# Editing an antibody against a VapC family toxin

The target is a type II toxin-antitoxin system VapC family toxin from Rhodoluna: MARLVIDTSVLISIARQQIDIEKVVSPSDDLLLPTVVIAEFLTGIELMKSAKSKIRQIQFLTHFKALAEVLEFTESEARAFAVLEASAVRAGTPMSEFDLVIAAHATVESALLLTSDKKSRFAELPGVIARVV

The starting antibody Fv, numbered sequentially along each chain: VH: DVQLQESGPSLVKPSQTLSLTCSVTGDFRILLMLSWIRKFPGNRLEYMGYVFLFKVIVYNPSLKSRISITRDTSKNQYYLDLNSVTTEDTATYYCANTYEGYWGQGTLVTVSA VL: DIVLTQSPATLSVTPGNSVSLSCRASQSVDIFLHWYQQKSHESPRLLIKYASILESGIPSRFSGSGSGTDFTLSINSVETEDFGMYFCQQSDGTSYTFGGGTKLEIK

All structures and binding outcomes here are computed predictions, not measurements.

## Step 1: heavy-chain Y99W

Q: What does heavy-chain Y99W do in CDR-H3?

A: It scores above the starting design and becomes the baseline. Tyrosine lay against target Q59, F60 and H63, hydrogen-bonding to H63 and the Q59 backbone. Tryptophan gives up those bonds but keeps the packing and reaches target R56. Broader coverage of the helix may outweigh the lost bonds.

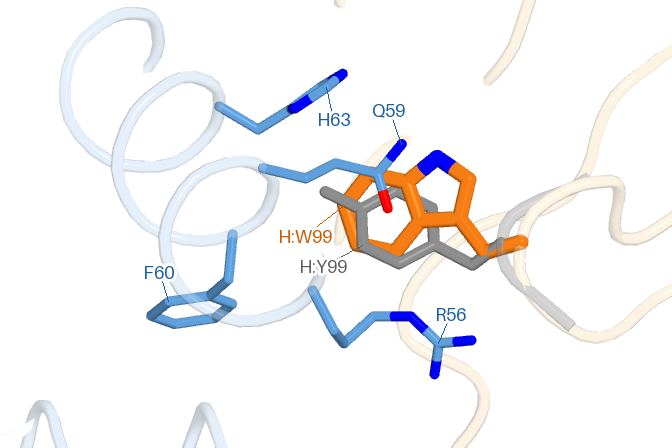
Heavy-chain Y99W, old side chain gray and new orange, with target R56, Q59, F60 and H63 in blue. Only one of the repeated predictions is pictured each time, with dashes for its possible hydrogen bonds; the text counts only contacts that most of the models share.

## Step 2: heavy-chain I30S

Q: How does heavy-chain I30S fare in CDR-H1?

A: It scores level with the baseline and is not kept. Serine loses isoleucine's contact with target I19 and D20 but retains the backbone hydrogen bond to Q17, which may matter more than the side chain.

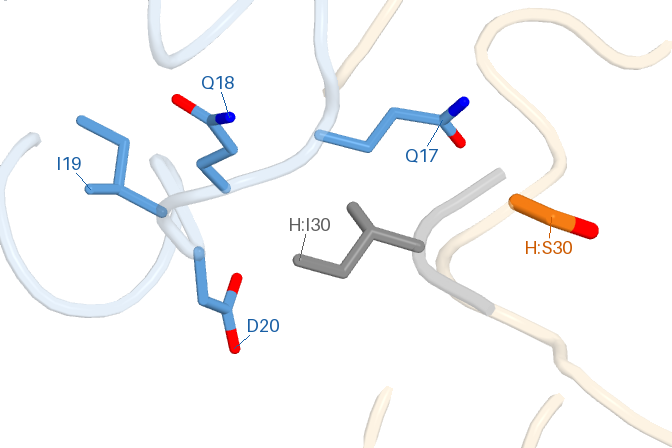
Heavy-chain I30S beside target Q17, Q18, I19 and D20.

## Step 3: heavy-chain F52N

Q: What follows from heavy-chain F52N in CDR-H2?

A: It scores far below the baseline and is dropped. Phenylalanine sat against target F60, H63, F64 and L67, a largely hydrophobic helix face. With asparagine, the antibody cannot be placed reliably. A small polar amide probably suits this surface poorly.

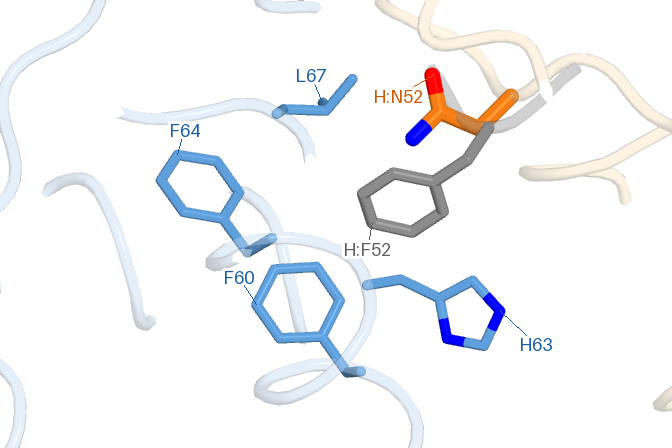
Heavy-chain F52N laid onto the earlier design's pose, with target F60, H63, F64 and L67.

## Step 4: heavy-chain F52L

Q: And heavy-chain F52L, which stays hydrophobic?

A: It is predicted to impair binding severely and is discarded. The modelled complex is again uncertain. Hydrophobicity alone seems insufficient, and the target's aromatic patch may need phenylalanine's size and flat ring.

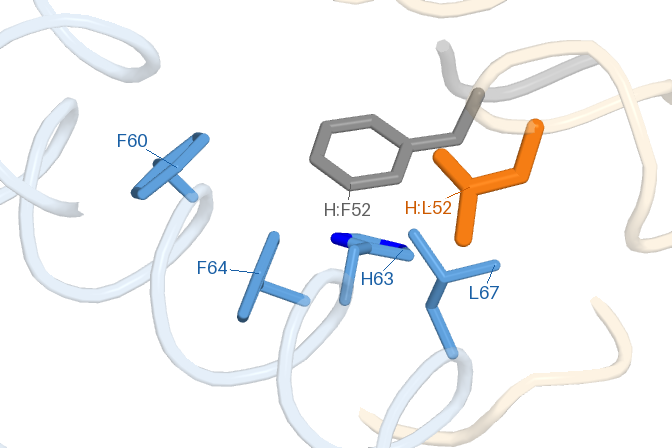
Heavy-chain F52L near target F60, H63, F64 and L67.

## Step 5: light-chain T94L

Q: What happens with light-chain T94L in CDR-L3?

A: It is predicted to improve binding and joins W99 in the baseline. Threonine touched target H63, while leucine also reaches A66. The longer nonpolar side chain plausibly covers more of the helix.

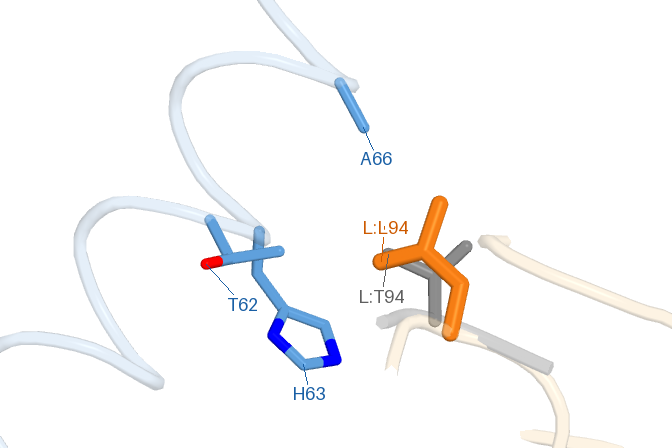
Light-chain T94L with target T62, H63 and A66.

## Step 6: heavy-chain F52Y and light-chain L94E

Q: How do heavy-chain F52Y and light-chain L94E do together?

A: The pair scores far below the baseline, and neither is kept. No dependable binding arrangement emerges. Tyrosine adds a hydroxyl where phenylalanine met the hydrophobic patch, and glutamate puts charge where leucine met target H63 and A66. Either or both could be responsible.

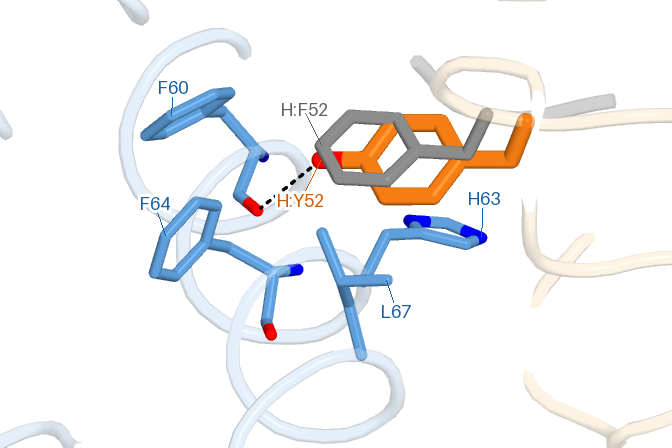
Heavy-chain F52Y beside target F60, H63, F64 and L67.

## Step 7: heavy-chain L53T

Q: What is the effect of heavy-chain L53T in CDR-H2?

A: It is predicted to be very harmful, so leucine stays. Leucine nestled against target I14, F64 and L67, whereas threonine meets only I21. The neighbouring heavy-chain F52 also loses target L67. Threonine is probably too short to fill this nonpolar site.

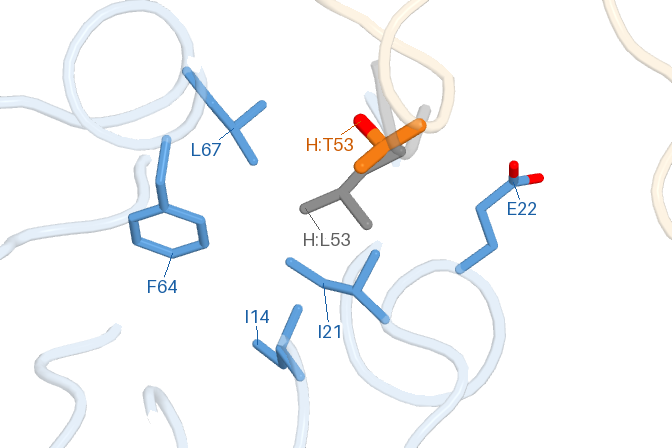
Heavy-chain L53T among target I14, I21, E22, F64 and L67.

## Step 8: heavy-chain L53A

Q: What about heavy-chain L53A?

A: This scores far below the baseline too and is set aside. Alanine only grazes target I21, E22 and L67, and heavy-chain F54 loses target L31 and L67. Since alanine is nonpolar, missing bulk is the likelier explanation for both results here.

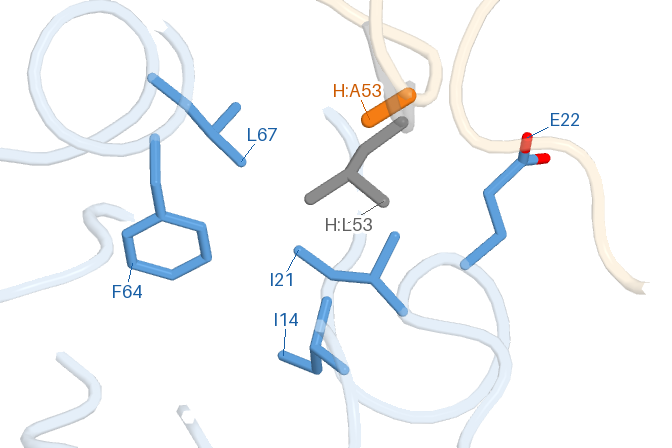
Heavy-chain L53A with target I14, I21, E22, F64 and L67.

## Step 9: heavy-chain L32F

Q: Where does heavy-chain L32F, in CDR-H1, leave the design?

A: It is predicted to be harmless but no help, and the baseline stands. Phenylalanine keeps leucine's contacts with target Q17 and F60 and trades I14 for A15. Heavy-chain L53 also loses target I14, so the extra bulk seems merely to rearrange the packing.

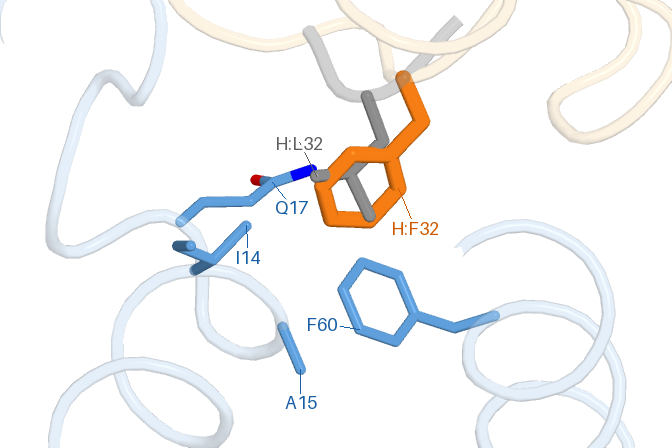
Heavy-chain L32F near target I14, A15, Q17 and F60.

## Step 10: light-chain Y50F

Q: What comes of light-chain Y50F in CDR-L2?

A: The score hardly moves, and tyrosine stays. Either ring rests against target I55, suggesting that the hydroxyl contributes little in this baseline.

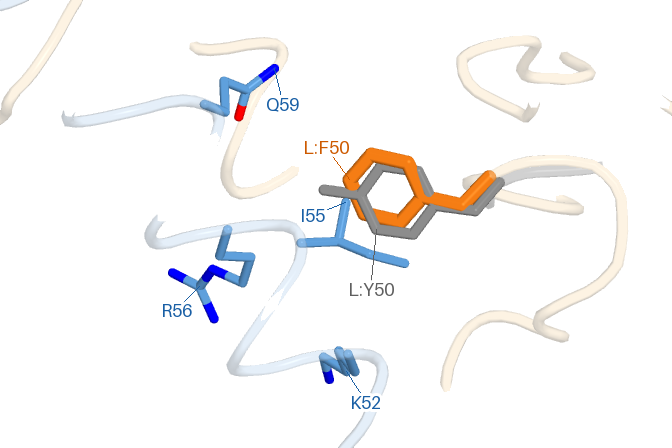
Light-chain Y50F with target K52, I55, R56 and Q59.

## Step 11: heavy-chain L32M and light-chain Y50H

Q: What if heavy-chain L32M accompanies light-chain Y50H?

A: Together they score about the same as the baseline and are not adopted. Methionine keeps target Q17 and F60 while swapping I14 for A15, and histidine still meets I55. Heavy-chain W99 loses target R56 and F60, and light-chain E55 its salt bridge to target K52. The contacts do not explain why these losses cost so little.

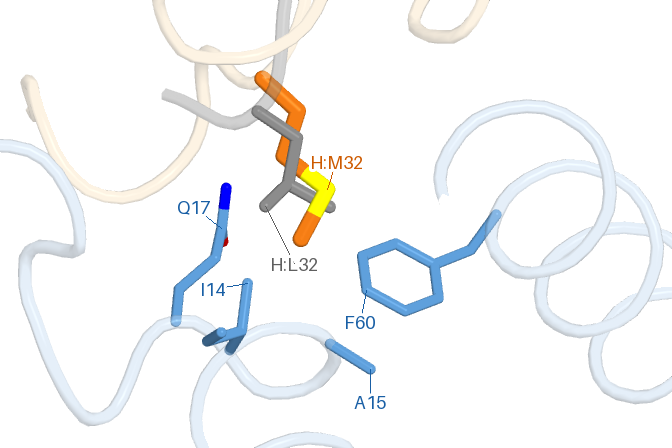
Heavy-chain L32M beside target I14, A15, Q17 and F60.

## Step 12: heavy-chain I57T

Q: How does heavy-chain I57T, in CDR-H2, compare?

A: It is predicted to impair binding greatly and is dropped. Isoleucine touched target H63, but threonine makes no lasting contact. Heavy-chain F54 loses target L31 and L67, and light-chain L94 loses target A66, despite new hydrogen bonds from heavy-chain K55. Isoleucine may help seat the whole loop.

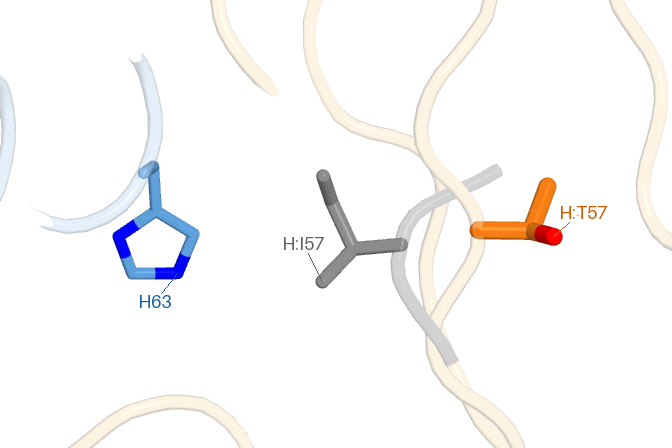
Heavy-chain I57T near target H63.

## Step 13: heavy-chain Y50R

Q: What does heavy-chain Y50R bring to CDR-H2?

A: It scores below the baseline and is not kept. Arginine preserves tyrosine's hydrogen bond to target H63 but not its packing, and light-chain Y96 loses its own bond to that histidine. A ring apparently suits this spot better than a flexible, charged side chain.

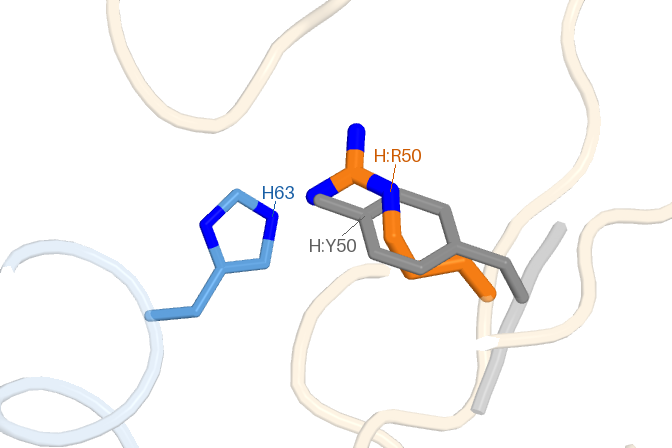
Heavy-chain Y50R with target H63.

## Step 14: heavy-chain F54P

Q: How does the design respond to heavy-chain F54P in CDR-H2?

A: The edit is predicted to be very harmful and is discarded. Phenylalanine spanned target I21, E22, V25, P27, L31 and L67, with a backbone hydrogen bond to E22. Proline only touches E22. It is smaller, lacks a backbone NH and restricts loop shape, all of which could contribute.

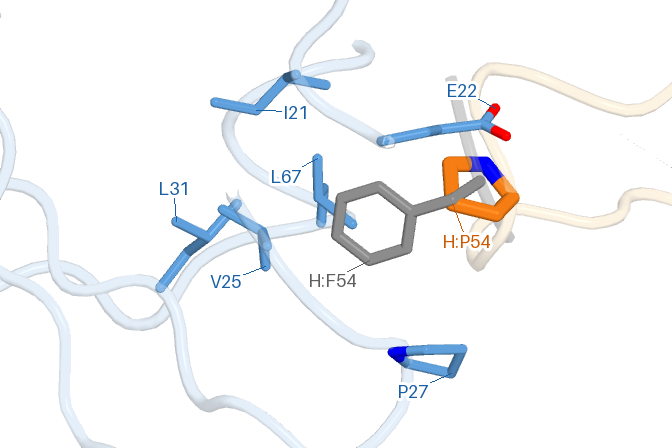
Heavy-chain F54P among target I21, E22, V25, P27, L31 and L67.

## Step 15: heavy-chain F52Q

Q: What is the outcome of heavy-chain F52Q?

A: It scores far below the baseline, so phenylalanine remains. The antibody's position is once more unresolved. Glutamine is longer than asparagine but, like asparagine and leucine, lacks the ring that the patch around target F60 and F64 appears to favor.

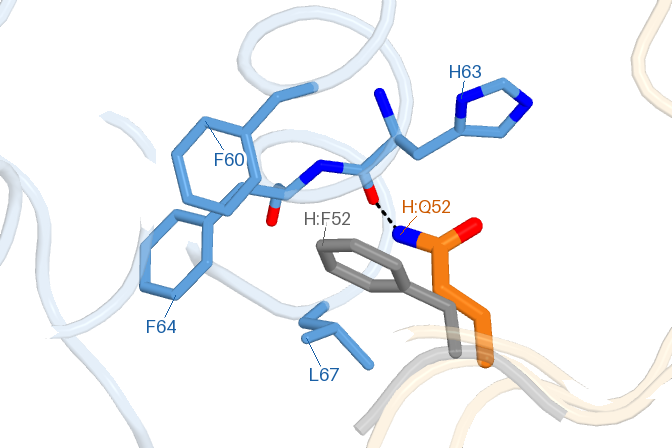
Heavy-chain F52Q beside target F60, H63, F64 and L67.

## Step 16: heavy-chain I57H

Q: And heavy-chain I57H?

A: It is predicted to impair binding, though less than threonine, and is dropped. Histidine also fails to keep isoleucine's contact with target H63, and light-chain L94 again loses target A66. Both replacements are more polar, suggesting a preference for an aliphatic side chain.

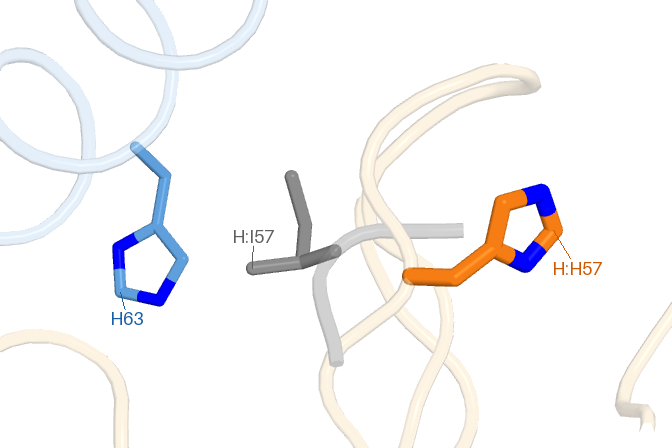
Heavy-chain I57H with target H63.

## Step 17: light-chain I31E and I53F

Q: What do light-chain I31E in CDR-L1 and I53F in CDR-L2 do together?

A: They are predicted to be helpful, and both enter the baseline. Glutamate keeps isoleucine's contact with target I55, while phenylalanine keeps K52 and adds A51. Light-chain F32 gains target Q59, and light-chain Y50 gains target K52 and R56, although heavy-chain W99 loses R56. The light chain may sit more snugly along the helix, but neither edit can be credited alone.

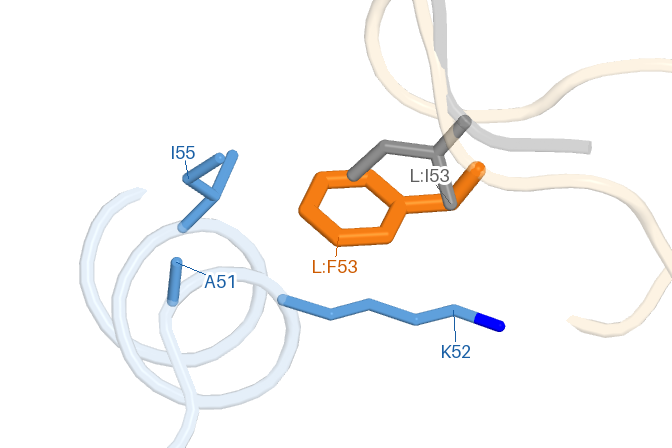
Light-chain I53F near target A51, K52 and I55.

## The resulting design

The best design carries heavy-chain Y99W and light-chain I31E, I53F and T94L. It scores far above the start, with a confidently predicted interface.

Its sequence: VH: DVQLQESGPSLVKPSQTLSLTCSVTGDFRILLMLSWIRKFPGNRLEYMGYVFLFKVIVYNPSLKSRISITRDTSKNQYYLDLNSVTTEDTATYYCANTWEGYWGQGTLVTVSA VL: DIVLTQSPATLSVTPGNSVSLSCRASQSVDEFLHWYQQKSHESPRLLIKYASFLESGIPSRFSGSGSGTDFTLSINSVETEDFGMYFCQQSDGLSYTFGGGTKLEIK

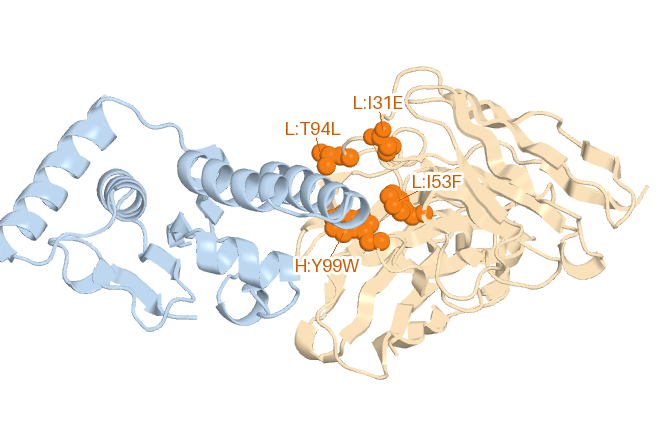
The whole final complex, target pale blue and binder pale orange, with side chains that differ from the start as orange spheres.

## What this target wants

The predictions favor large hydrophobic side chains in CDR-H2. Heavy-chain F52 covers target F60, H63, F64 and L67, heavy-chain L53 fills the site by target I14 and F64, and heavy-chain F54 reaches toward target V25, P27 and L31. Heavy-chain 57 does best as isoleucine.

Around target H63, they favor tyrosine at heavy-chain 50 for packing and hydrogen bonding, tryptophan at heavy-chain 99, and leucine at light-chain 94. Light-chain E31 and F53 are favored as a pair near target A51, K52 and I55. Modelled salt bridges join heavy-chain R71, heavy-chain E100 and light-chain E55 to target E22, R56 and K52 respectively, though none is edited directly.

Heavy-chain 30 and 32 and light-chain 50 tolerate the replacements tried. The predictions argue against removing the ring at heavy-chain 52, shortening heavy-chain 53, or placing proline at heavy-chain 54, arginine at heavy-chain 50 or polar residues at heavy-chain 57.